# A nanobody against a Lactobacillus DUF2255 protein

The target is a DUF2255 family protein from Lactobacillus, or possibly one domain of it.

Target sequence: MTEWTSEELKDFADVEALQNRPYEDDGKTFEQDIPTWTVPAGGKLYVRGAKGGDTKWVAFGTKNGGQVAVNGKKYEVDYELVTGPAEIEAVTAAFKNKYPAGPILTMMTGKVAESATVKLVKR

Starting nanobody, 116 residues: QVQLQESGGGLVQAGGSLRLSCAASGNTKWVVYMGWYRQAPGKEREFVAGILYEKITYADSVKGRFTISRDNAKNTVYLQMNSLKPEDTAVYYCAAESRARAGPYWGQGTQVTVSS

In silico complex, binder last:
């Protein structure tokens, strides 16, 4: 289990989205490769499944791990669902601080998205 | 960059109909929200209708009278406005948001005027 460095967290804080690449069951093929909003909070890195934990990428990511990328740098990660209410609330606050008000932020800070809060753990 | 072009505004009598169009161009691949807002003189811009992914939402003041729809092949969103009232008079703006870039993109607006 490798902690994110302050420099790495700043890279993620400074971009609007990371490339999110969870693996399929073969551990090689990406189930998807799409831009995903991300926030650092409390020295950790998070994303959310906007449509909840039933989304395909959350299911494959939590099962198989994946890769995230920022500014051409690639990281192998595990996806851990966050269940603690205080940690979820901190992540919601981080989204509100990073992103402007609007329909996407409203979706990302709603109950459905909160239930699919995912911590990205560097391998 | 996403550019938005509204069309279809004009003058119509109360009870009439208009159809607004908003064509999106540029880097539209990751646009996941398109919606309509309006601003009457001396008032704040207010939400009218929007599509976020597949979910459609309307302001209460237009429910049952306005219908938003999208043609993905043309990257265009429409607002069918029926049973228009003088209080619908405003400049109507199209907005879009992308999952890849923060902040809304706005069109220049199209005037809708509903006479009694």
């Amino acid at each position: 289990m490798t902690e994110w460095t302050s420099e790495e967290l700043k890279d993620f804080a400074d971009v609007e989205a990371l490339q999110n690449r969870p693996y399929e069951d073969d551990g090689k093929t990406f189930e998807q490769d799409i831009p995903t909003w991300t926030v650092p909070a409390g020295g950790k890195l998070y994303v959310r499944g906007a449509k909840g934990g039933d989304t395909k990428w959350v299911a494959f990511g939590t099962k198989n791990g994946g890769q995230v990328a920022v500014n051409g740098k690639k990281y192998e990660v595990d996806y851990e669902l966050v269940t603690g209410p205080a940690e979820i609330e901190a992540v919601t606050a981080a989204f509100k601080n990073k992103y402007p008000a609007g329909p996407i932020l409203t979706m990302m800070t709603g109950k459905v998205a909160e239930s699919a809060t995912v911590k990205l753990v560097k391998r | 960059q996403v550019q938005l072009q509204e069309s279809g505004g004009g003058l119509v009598q109360a009870g009439g109909s208009l159809r607004l169009s908003c064509a999106a161009s540029g880097n539209t691949k990751w646009v996941v929200y398109m919606g309509w807002y309006r601003q009457a003189p001396g008032k704040e811009r207010e939400f009218v209708a929007g599509i976020l992914y597949e979910k459609i939402t309307y302001a209460d003041s237009v429910k049952g009278r306005f219908t938003i729809s999208r043609d993905n092949a043309k990257n265009t969103v429409y607002l069918q406005m029926n049973s228009l009232k003088p209080e619908d008079t405003a400049v109507y703006y199209c907005a879009a948001e992308s999952r890849a870039r923060a902040g809304p993109y706005w069109g220049q607006g199209t005037q809708v005027t509903v006479s009694s």

The site combines a strand carrying Ile34 and Pro35, a helical surface formed by Pro103, Ile104 and Met107, and loop residues including Glu16, Trp37, Lys51, Tyr99 and Pro100. Numbering runs sequentially along each chain, without an antibody scheme.

All structures and binding effects here are computed, not measured. Each design edits the nanobody and is compared with the reference, the best design up to that point.

## 1. p.Trp30Ile

In CDR1, the binder's Trp30 rests against target Ile34 and Pro35. Against the reference, p.Trp30Ile is predicted to make a much poorer binder. No reliable pose emerges. Isoleucine is hydrophobic too, but probably cannot cover the strand as a broad indole does.

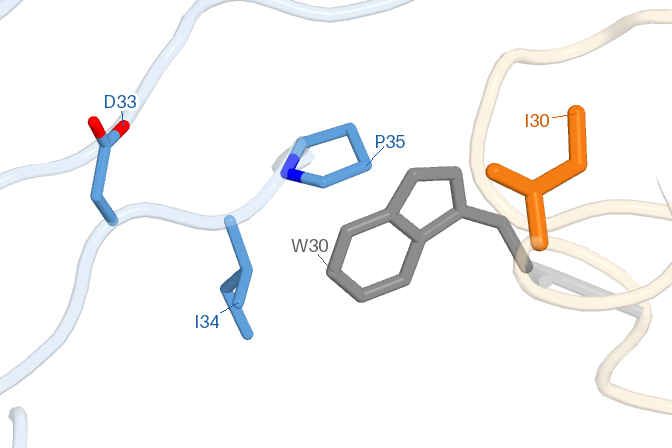
Close-up of p.Trp30Ile laid onto the reference pose near target Ile34 and Pro35, with the old side chain gray, the new one orange and target residues blue. Each close-up shows one of several predicted models, with close polar atoms joined by dashes; a bond that most other predictions lack is treated as absent in the text.

## 2. p.Arg99Pro

The binder's Arg99, in CDR3, lies along target Ile34 and Pro35. Its side chain hydrogen-bonds to the Pro35 backbone, and its main chain to target Trp37. With p.Arg99Pro, the design is predicted to fall far below the reference, and its placement is uncertain. Proline removes both the long side chain and the backbone NH, and may also distort the loop.

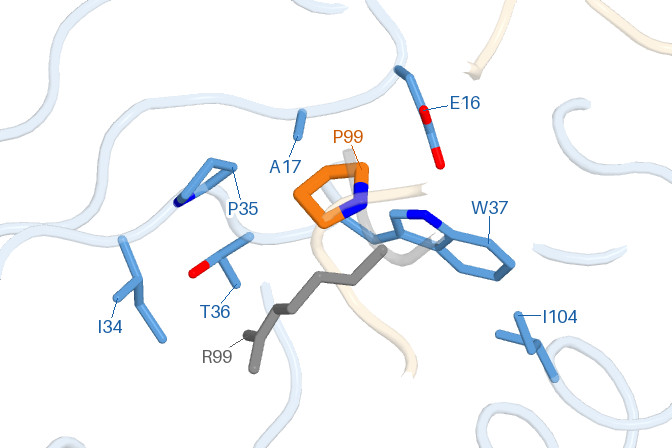
p.Arg99Pro with target Ile34, Pro35, Thr36 and Trp37.

## 3. p.Glu97Arg

Glu97 of CDR3 sits against target Pro103 and Ile104. The computed verdict on p.Glu97Arg is a large loss, with no dependable binding mode. These target residues lie at the start of a helix, where exposed backbone NH groups generally suit a carboxylate, so a longer, positive side chain is plausibly a mismatch.

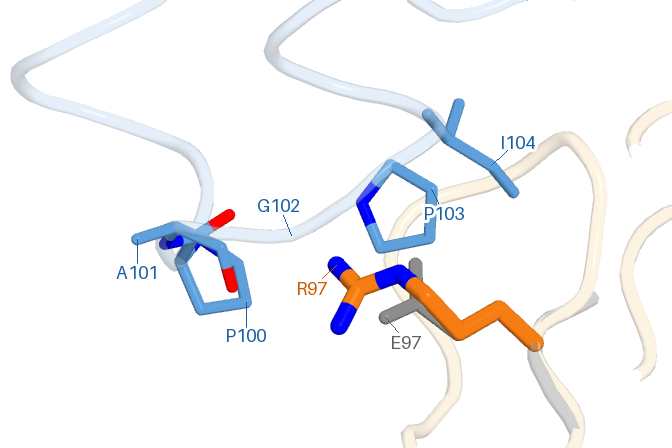
p.Glu97Arg laid onto the reference pose by target Gly102, Pro103 and Ile104.

## 4. p.Ala102Arg

The binder's Ala102, in CDR3, touches target Glu16, Tyr99 and Pro100 and makes a main-chain hydrogen bond to Glu16. Per the model, p.Ala102Arg probably raises affinity.

Arginine keeps those contacts, hydrogen-bonds to the backbone of target Asp14 and reaches target Lys98, despite their like charges. Elsewhere, binder Glu97 gains a hydrogen bond to the target's Ile104 backbone, and binder Arg101 a salt bridge to Glu16. The added reach probably anchors CDR3 better. This design becomes the reference.

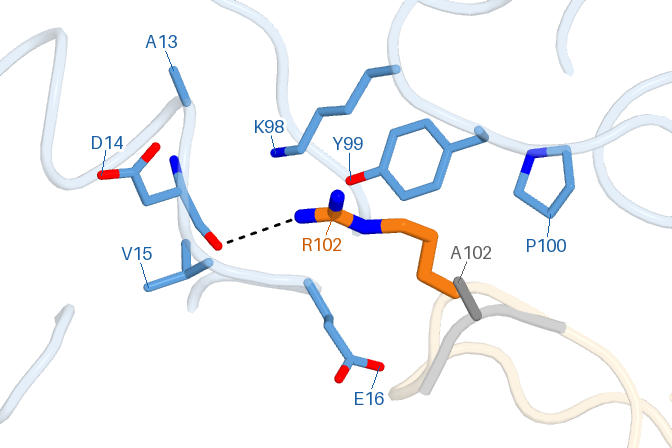
p.Ala102Arg among target Asp14, Glu16, Lys98, Tyr99 and Pro100.

## 5. p.Tyr53Trp

In CDR2, the binder's Tyr53 leans on target Lys51 and Met107. If the binder takes on p.Tyr53Trp, its predicted engagement is severely impaired.

Tryptophan still meets both residues, but CDR3 loses the bonds from Glu97 to target Ile104, Arg101 to target Glu16, and Arg102 to target Asp14. The larger ring may shift the whole nanobody enough to loosen distant contacts.

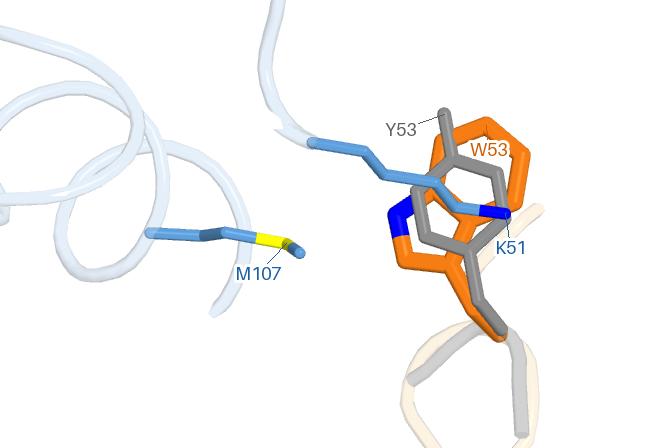
p.Tyr53Trp beside target Lys51 and Met107.

## 6. p.Tyr53Asp

Here an acid replaces the same ring, beside target Lys51 and Met107. For binding, p.Tyr53Asp is predicted to be strongly detrimental, and the complex has no trustworthy arrangement. Aspartate could in principle pair with the lysine, but it is short and offers little nonpolar surface to the methionine.

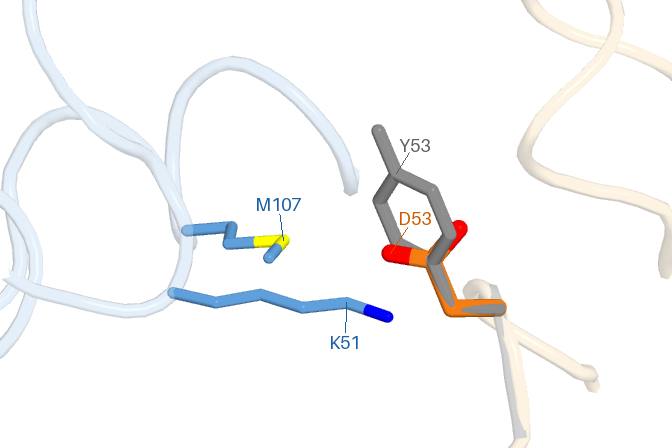
p.Tyr53Asp laid onto the reference pose near target Lys51 and Met107.

## 7. p.Tyr33Leu

The binder's Tyr33, in CDR1, lies against target Pro103. Compared with the reference, p.Tyr33Leu is expected to give a far poorer binder. The model cannot place it with confidence. Aromatic faces stack well on proline rings, and a branched aliphatic side chain may be a poor substitute.

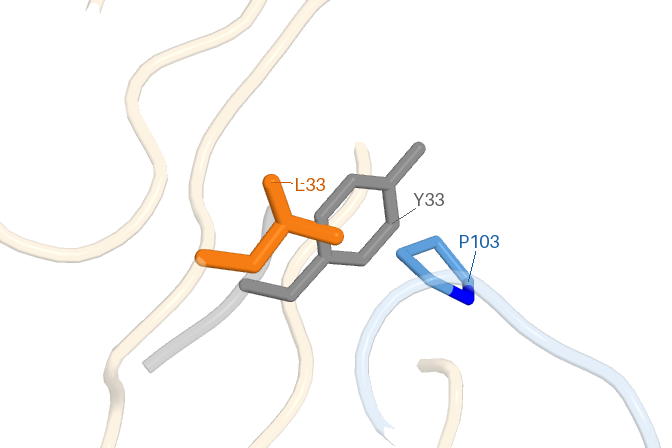
p.Tyr33Leu next to target Pro103.

## 8. p.Arg99Leu

In the current reference, binder Arg99 touches target Ile34 and hydrogen-bonds to the Pro35 backbone and, through its main chain, to Trp37. The p.Arg99Leu design is predicted to underperform the reference.

Leucine preserves the Ile34 contact and the Trp37 bond but cannot bond to Pro35, and the salt bridge from binder Arg101 to target Glu16 also disappears. The loss is milder than with proline, suggesting that backbone geometry and the polar tip both contribute.

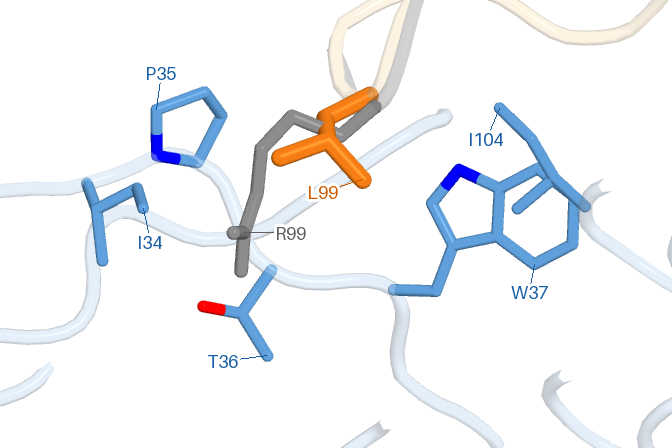
p.Arg99Leu with target Ile34, Pro35 and Trp37.

## 9. p.Ser98Val

Ser98 of CDR3 only grazes target Trp37 and Ile104. For p.Ser98Val, the prediction is a heavy loss, with no settled pose. Such slight contacts do not explain the result; the branched side chain might disturb the loop's own shape.

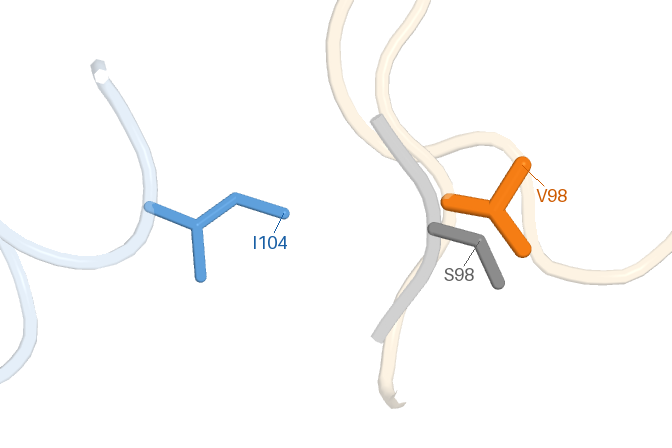
p.Ser98Val near target Ile104.

## 10. p.Tyr53Leu

This edit puts an aliphatic side chain where binder Tyr53 meets target Lys51 and Met107. According to the model, p.Tyr53Leu probably lowers affinity sharply. No convincing complex is found. Leucine should suit a methionine neighbor, so hydrophobicity alone seems insufficient without tyrosine's length and flat shape.

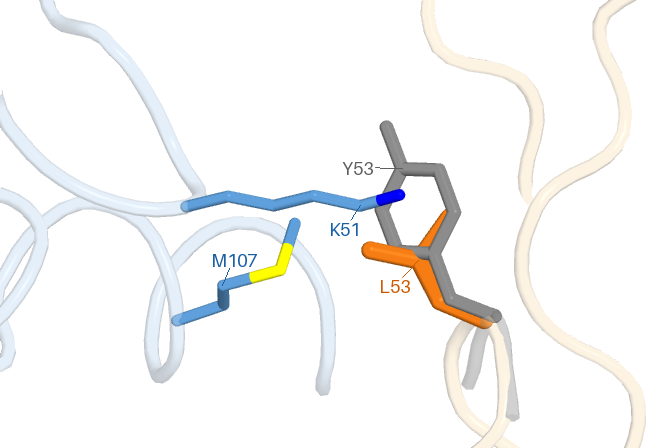
p.Tyr53Leu beside target Lys51 and Met107.

## 11. p.Arg101Ser

The binder's Arg101, in CDR3, lies against target Glu16 and forms a salt bridge with it, while its main chain hydrogen-bonds to target Trp37. With p.Arg101Ser, predicted engagement is enhanced.

Serine retains only the Trp37 bond, so the contacts do not account for the gain. An exposed salt bridge can be worth little once the costs of desolvating and ordering an arginine are paid. The edit joins p.Ala102Arg in the new reference.

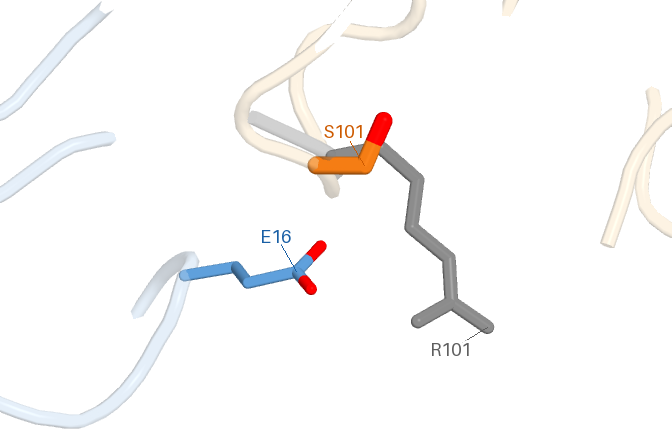
p.Arg101Ser near target Glu16.

## 12. p.Leu52Gly

Leu52 of CDR2 nestles against target Pro103 and Met107. Computationally, p.Leu52Gly is highly detrimental to binding and leaves the pose unresolved. Removing the side chain probably opens a gap over the helix's nonpolar face, and glycine may also slacken CDR2.

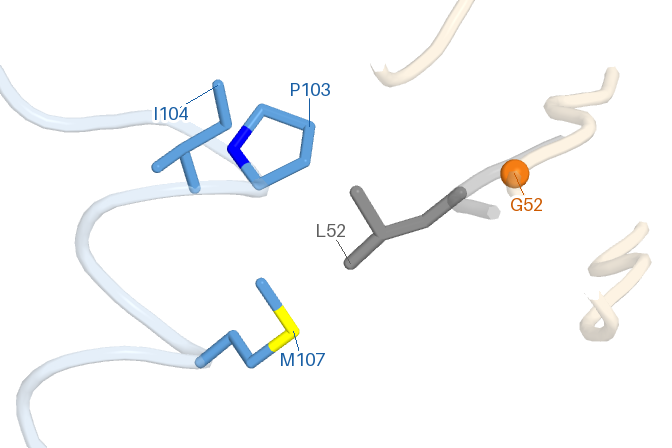
p.Leu52Gly laid onto the reference pose by target Pro103, Ile104 and Met107.

## 13. p.Tyr53His

Histidine offers a different ring in place of binder Tyr53, which contacts target Lys51 and Met107. Relative to the reference, p.Tyr53His is predicted to leave a much weaker binder, with no credible docking arrangement. The imidazole is smaller and more polar. Taken with tryptophan, aspartate and leucine, it suggests a close requirement for tyrosine's size and shape.

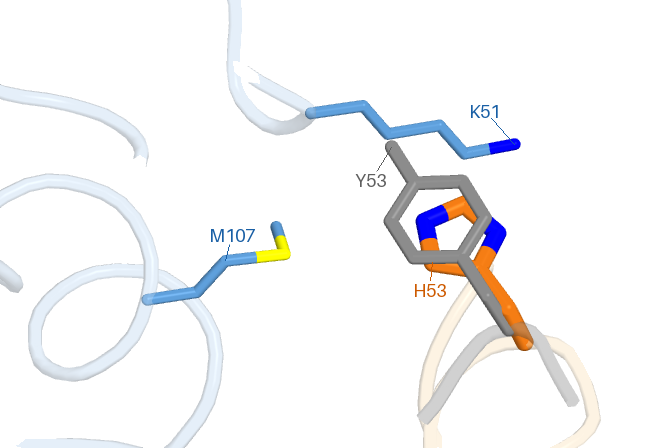
p.Tyr53His beside target Lys51 and Met107.

## 14. p.Tyr33Ser

This edit keeps a hydroxyl but removes the ring that binder Tyr33 sets against target Pro103. The p.Tyr33Ser design is predicted to trail the reference by a wide margin. Serine still touches Pro103, though presumably over much less surface. As with leucine, the missing aromatic face is the likely cost.

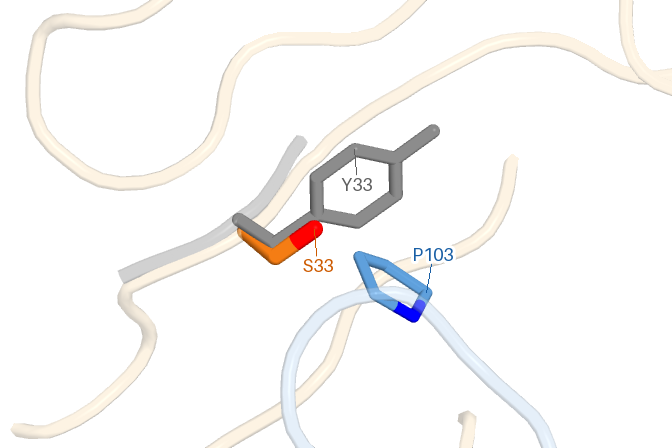
p.Tyr33Ser next to target Pro103.

## 15. p.Tyr33Asp

A carboxylate now replaces binder Tyr33 against target Pro103. The modelled result of p.Tyr33Asp is a large loss, and the nanobody finds no well-defined position. Aspartate lacks the ring, as leucine and serine do, and additionally brings charge to a nonpolar contact.

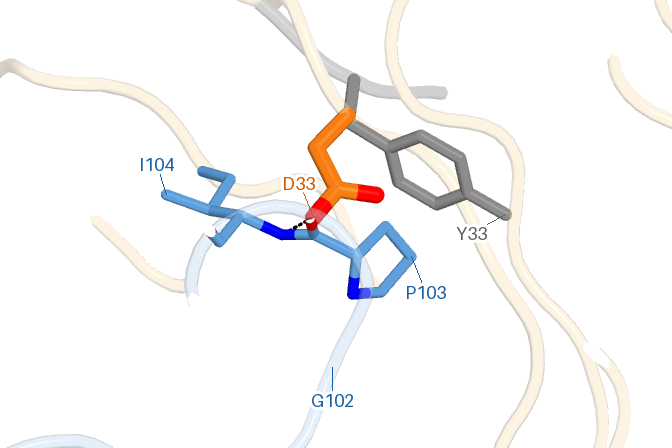
p.Tyr33Asp with target Gly102, Pro103 and Ile104.

## 16. p.Ser101Gly

The binder's Ser101 engages target Trp37 through a main-chain hydrogen bond. The model indicates that p.Ser101Gly probably reduces affinity.

Glycine keeps that bond, but neighboring binder Arg102 loses its main-chain bond to target Glu16. Extra flexibility is a plausible cause. Serine may strike a balance here, less bulky than arginine and more restrained than glycine.

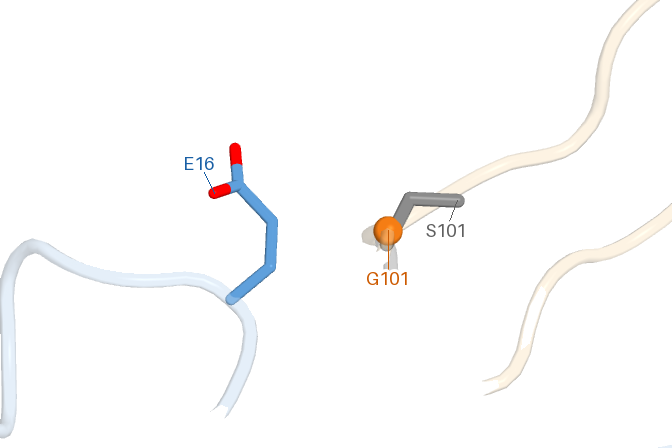
p.Ser101Gly near target Glu16.

## 17. p.Trp30Met

Methionine puts a flexible chain where binder Trp30 covers target Ile34 and Pro35. If the binder carries p.Trp30Met, its engagement is expected to suffer greatly. The predicted pose is unreliable. As with isoleucine, a smaller nonpolar side chain apparently cannot replace the flat, rigid indole.

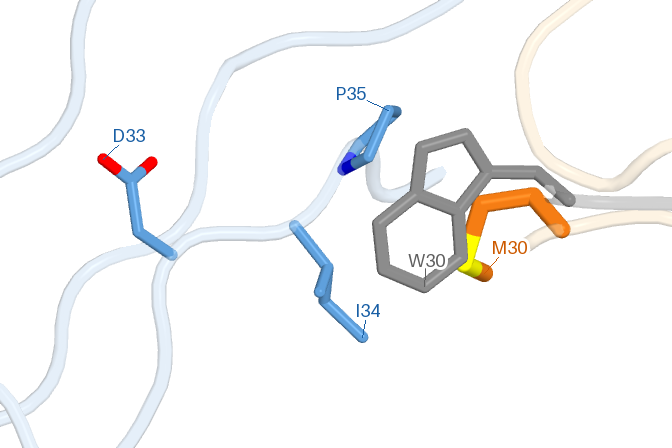
p.Trp30Met laid onto the reference pose near target Asp33, Ile34 and Pro35.

## 18. p.Gly103Tyr

Gly103 of CDR3 makes only glancing contact with target Pro100. For binding, p.Gly103Tyr is predicted to be beneficial. The new ring settles against Pro100, probably adding aromatic–proline packing where there was no side chain, and replacing glycine may also steady the loop. The edit is carried forward.

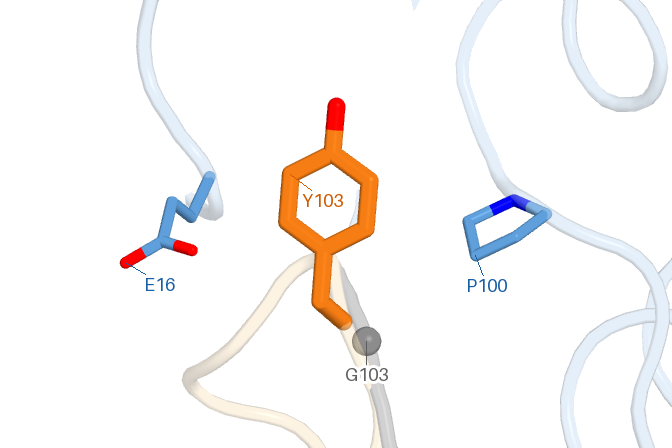
p.Gly103Tyr with target Glu16 and Pro100.

## The final design and what the target wants

The best design combines p.Arg101Ser, p.Ala102Arg and p.Gly103Tyr, all in CDR3. It is predicted to bind far better than the starting nanobody, and its interface is modelled with confidence.

Final sequence: QVQLQESGGGLVQAGGSLRLSCAASGNTKWVVYMGWYRQAPGKEREFVAGILYEKITYADSVKGRFTISRDNAKNTVYLQMNSLKPEDTAVYYCAAESRASRYPYWGQGTQVTVSS

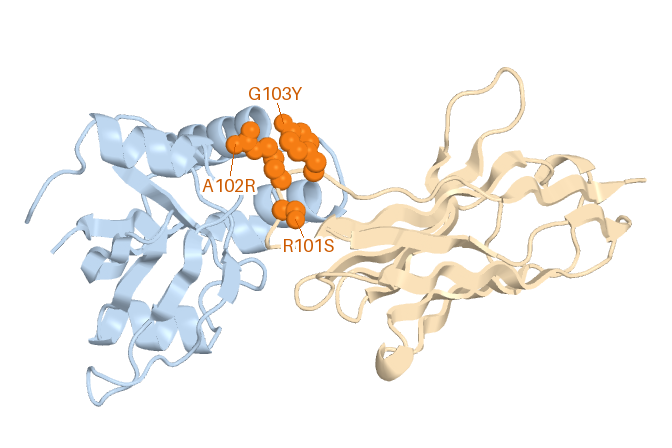
The whole final complex, with the target pale blue, the binder pale orange and the side chains that differ from the start as orange spheres.

The predictions favor aromatic rings against the target's prolines: binder Trp30 on Ile34 and Pro35, Tyr33 on Pro103, and Tyr103 on Pro100. In CDR2, they favor hydrophobic Leu52 over target Pro103 and Met107, and specifically tyrosine at position 53 against target Lys51 and Met107. Binder Val32 against target Ile104, Ala100 against target Pro35, and the salt bridge from Glu54 to target Lys51 persist but were not tested.

In CDR3, the favored polar contacts are largely with the target's backbone. Binder Glu97 bonds to Ile104, Arg99 to Pro35, and Arg102 to Ala13 and Asp14, while the main chains of Ser101 and Arg102 bond to target Trp37 and Glu16, respectively. Serine is preferred over the alternatives tried at binder positions 98 and 101.

The predictions argue against replacing the binder's aromatics at 30, 33 or 53, even with other hydrophobic residues. They also disfavor charge reversal at 97, valine at 98, proline or leucine at 99, and glycine at 52 or 101. A salt bridge from position 101 to target Glu16 appears dispensable.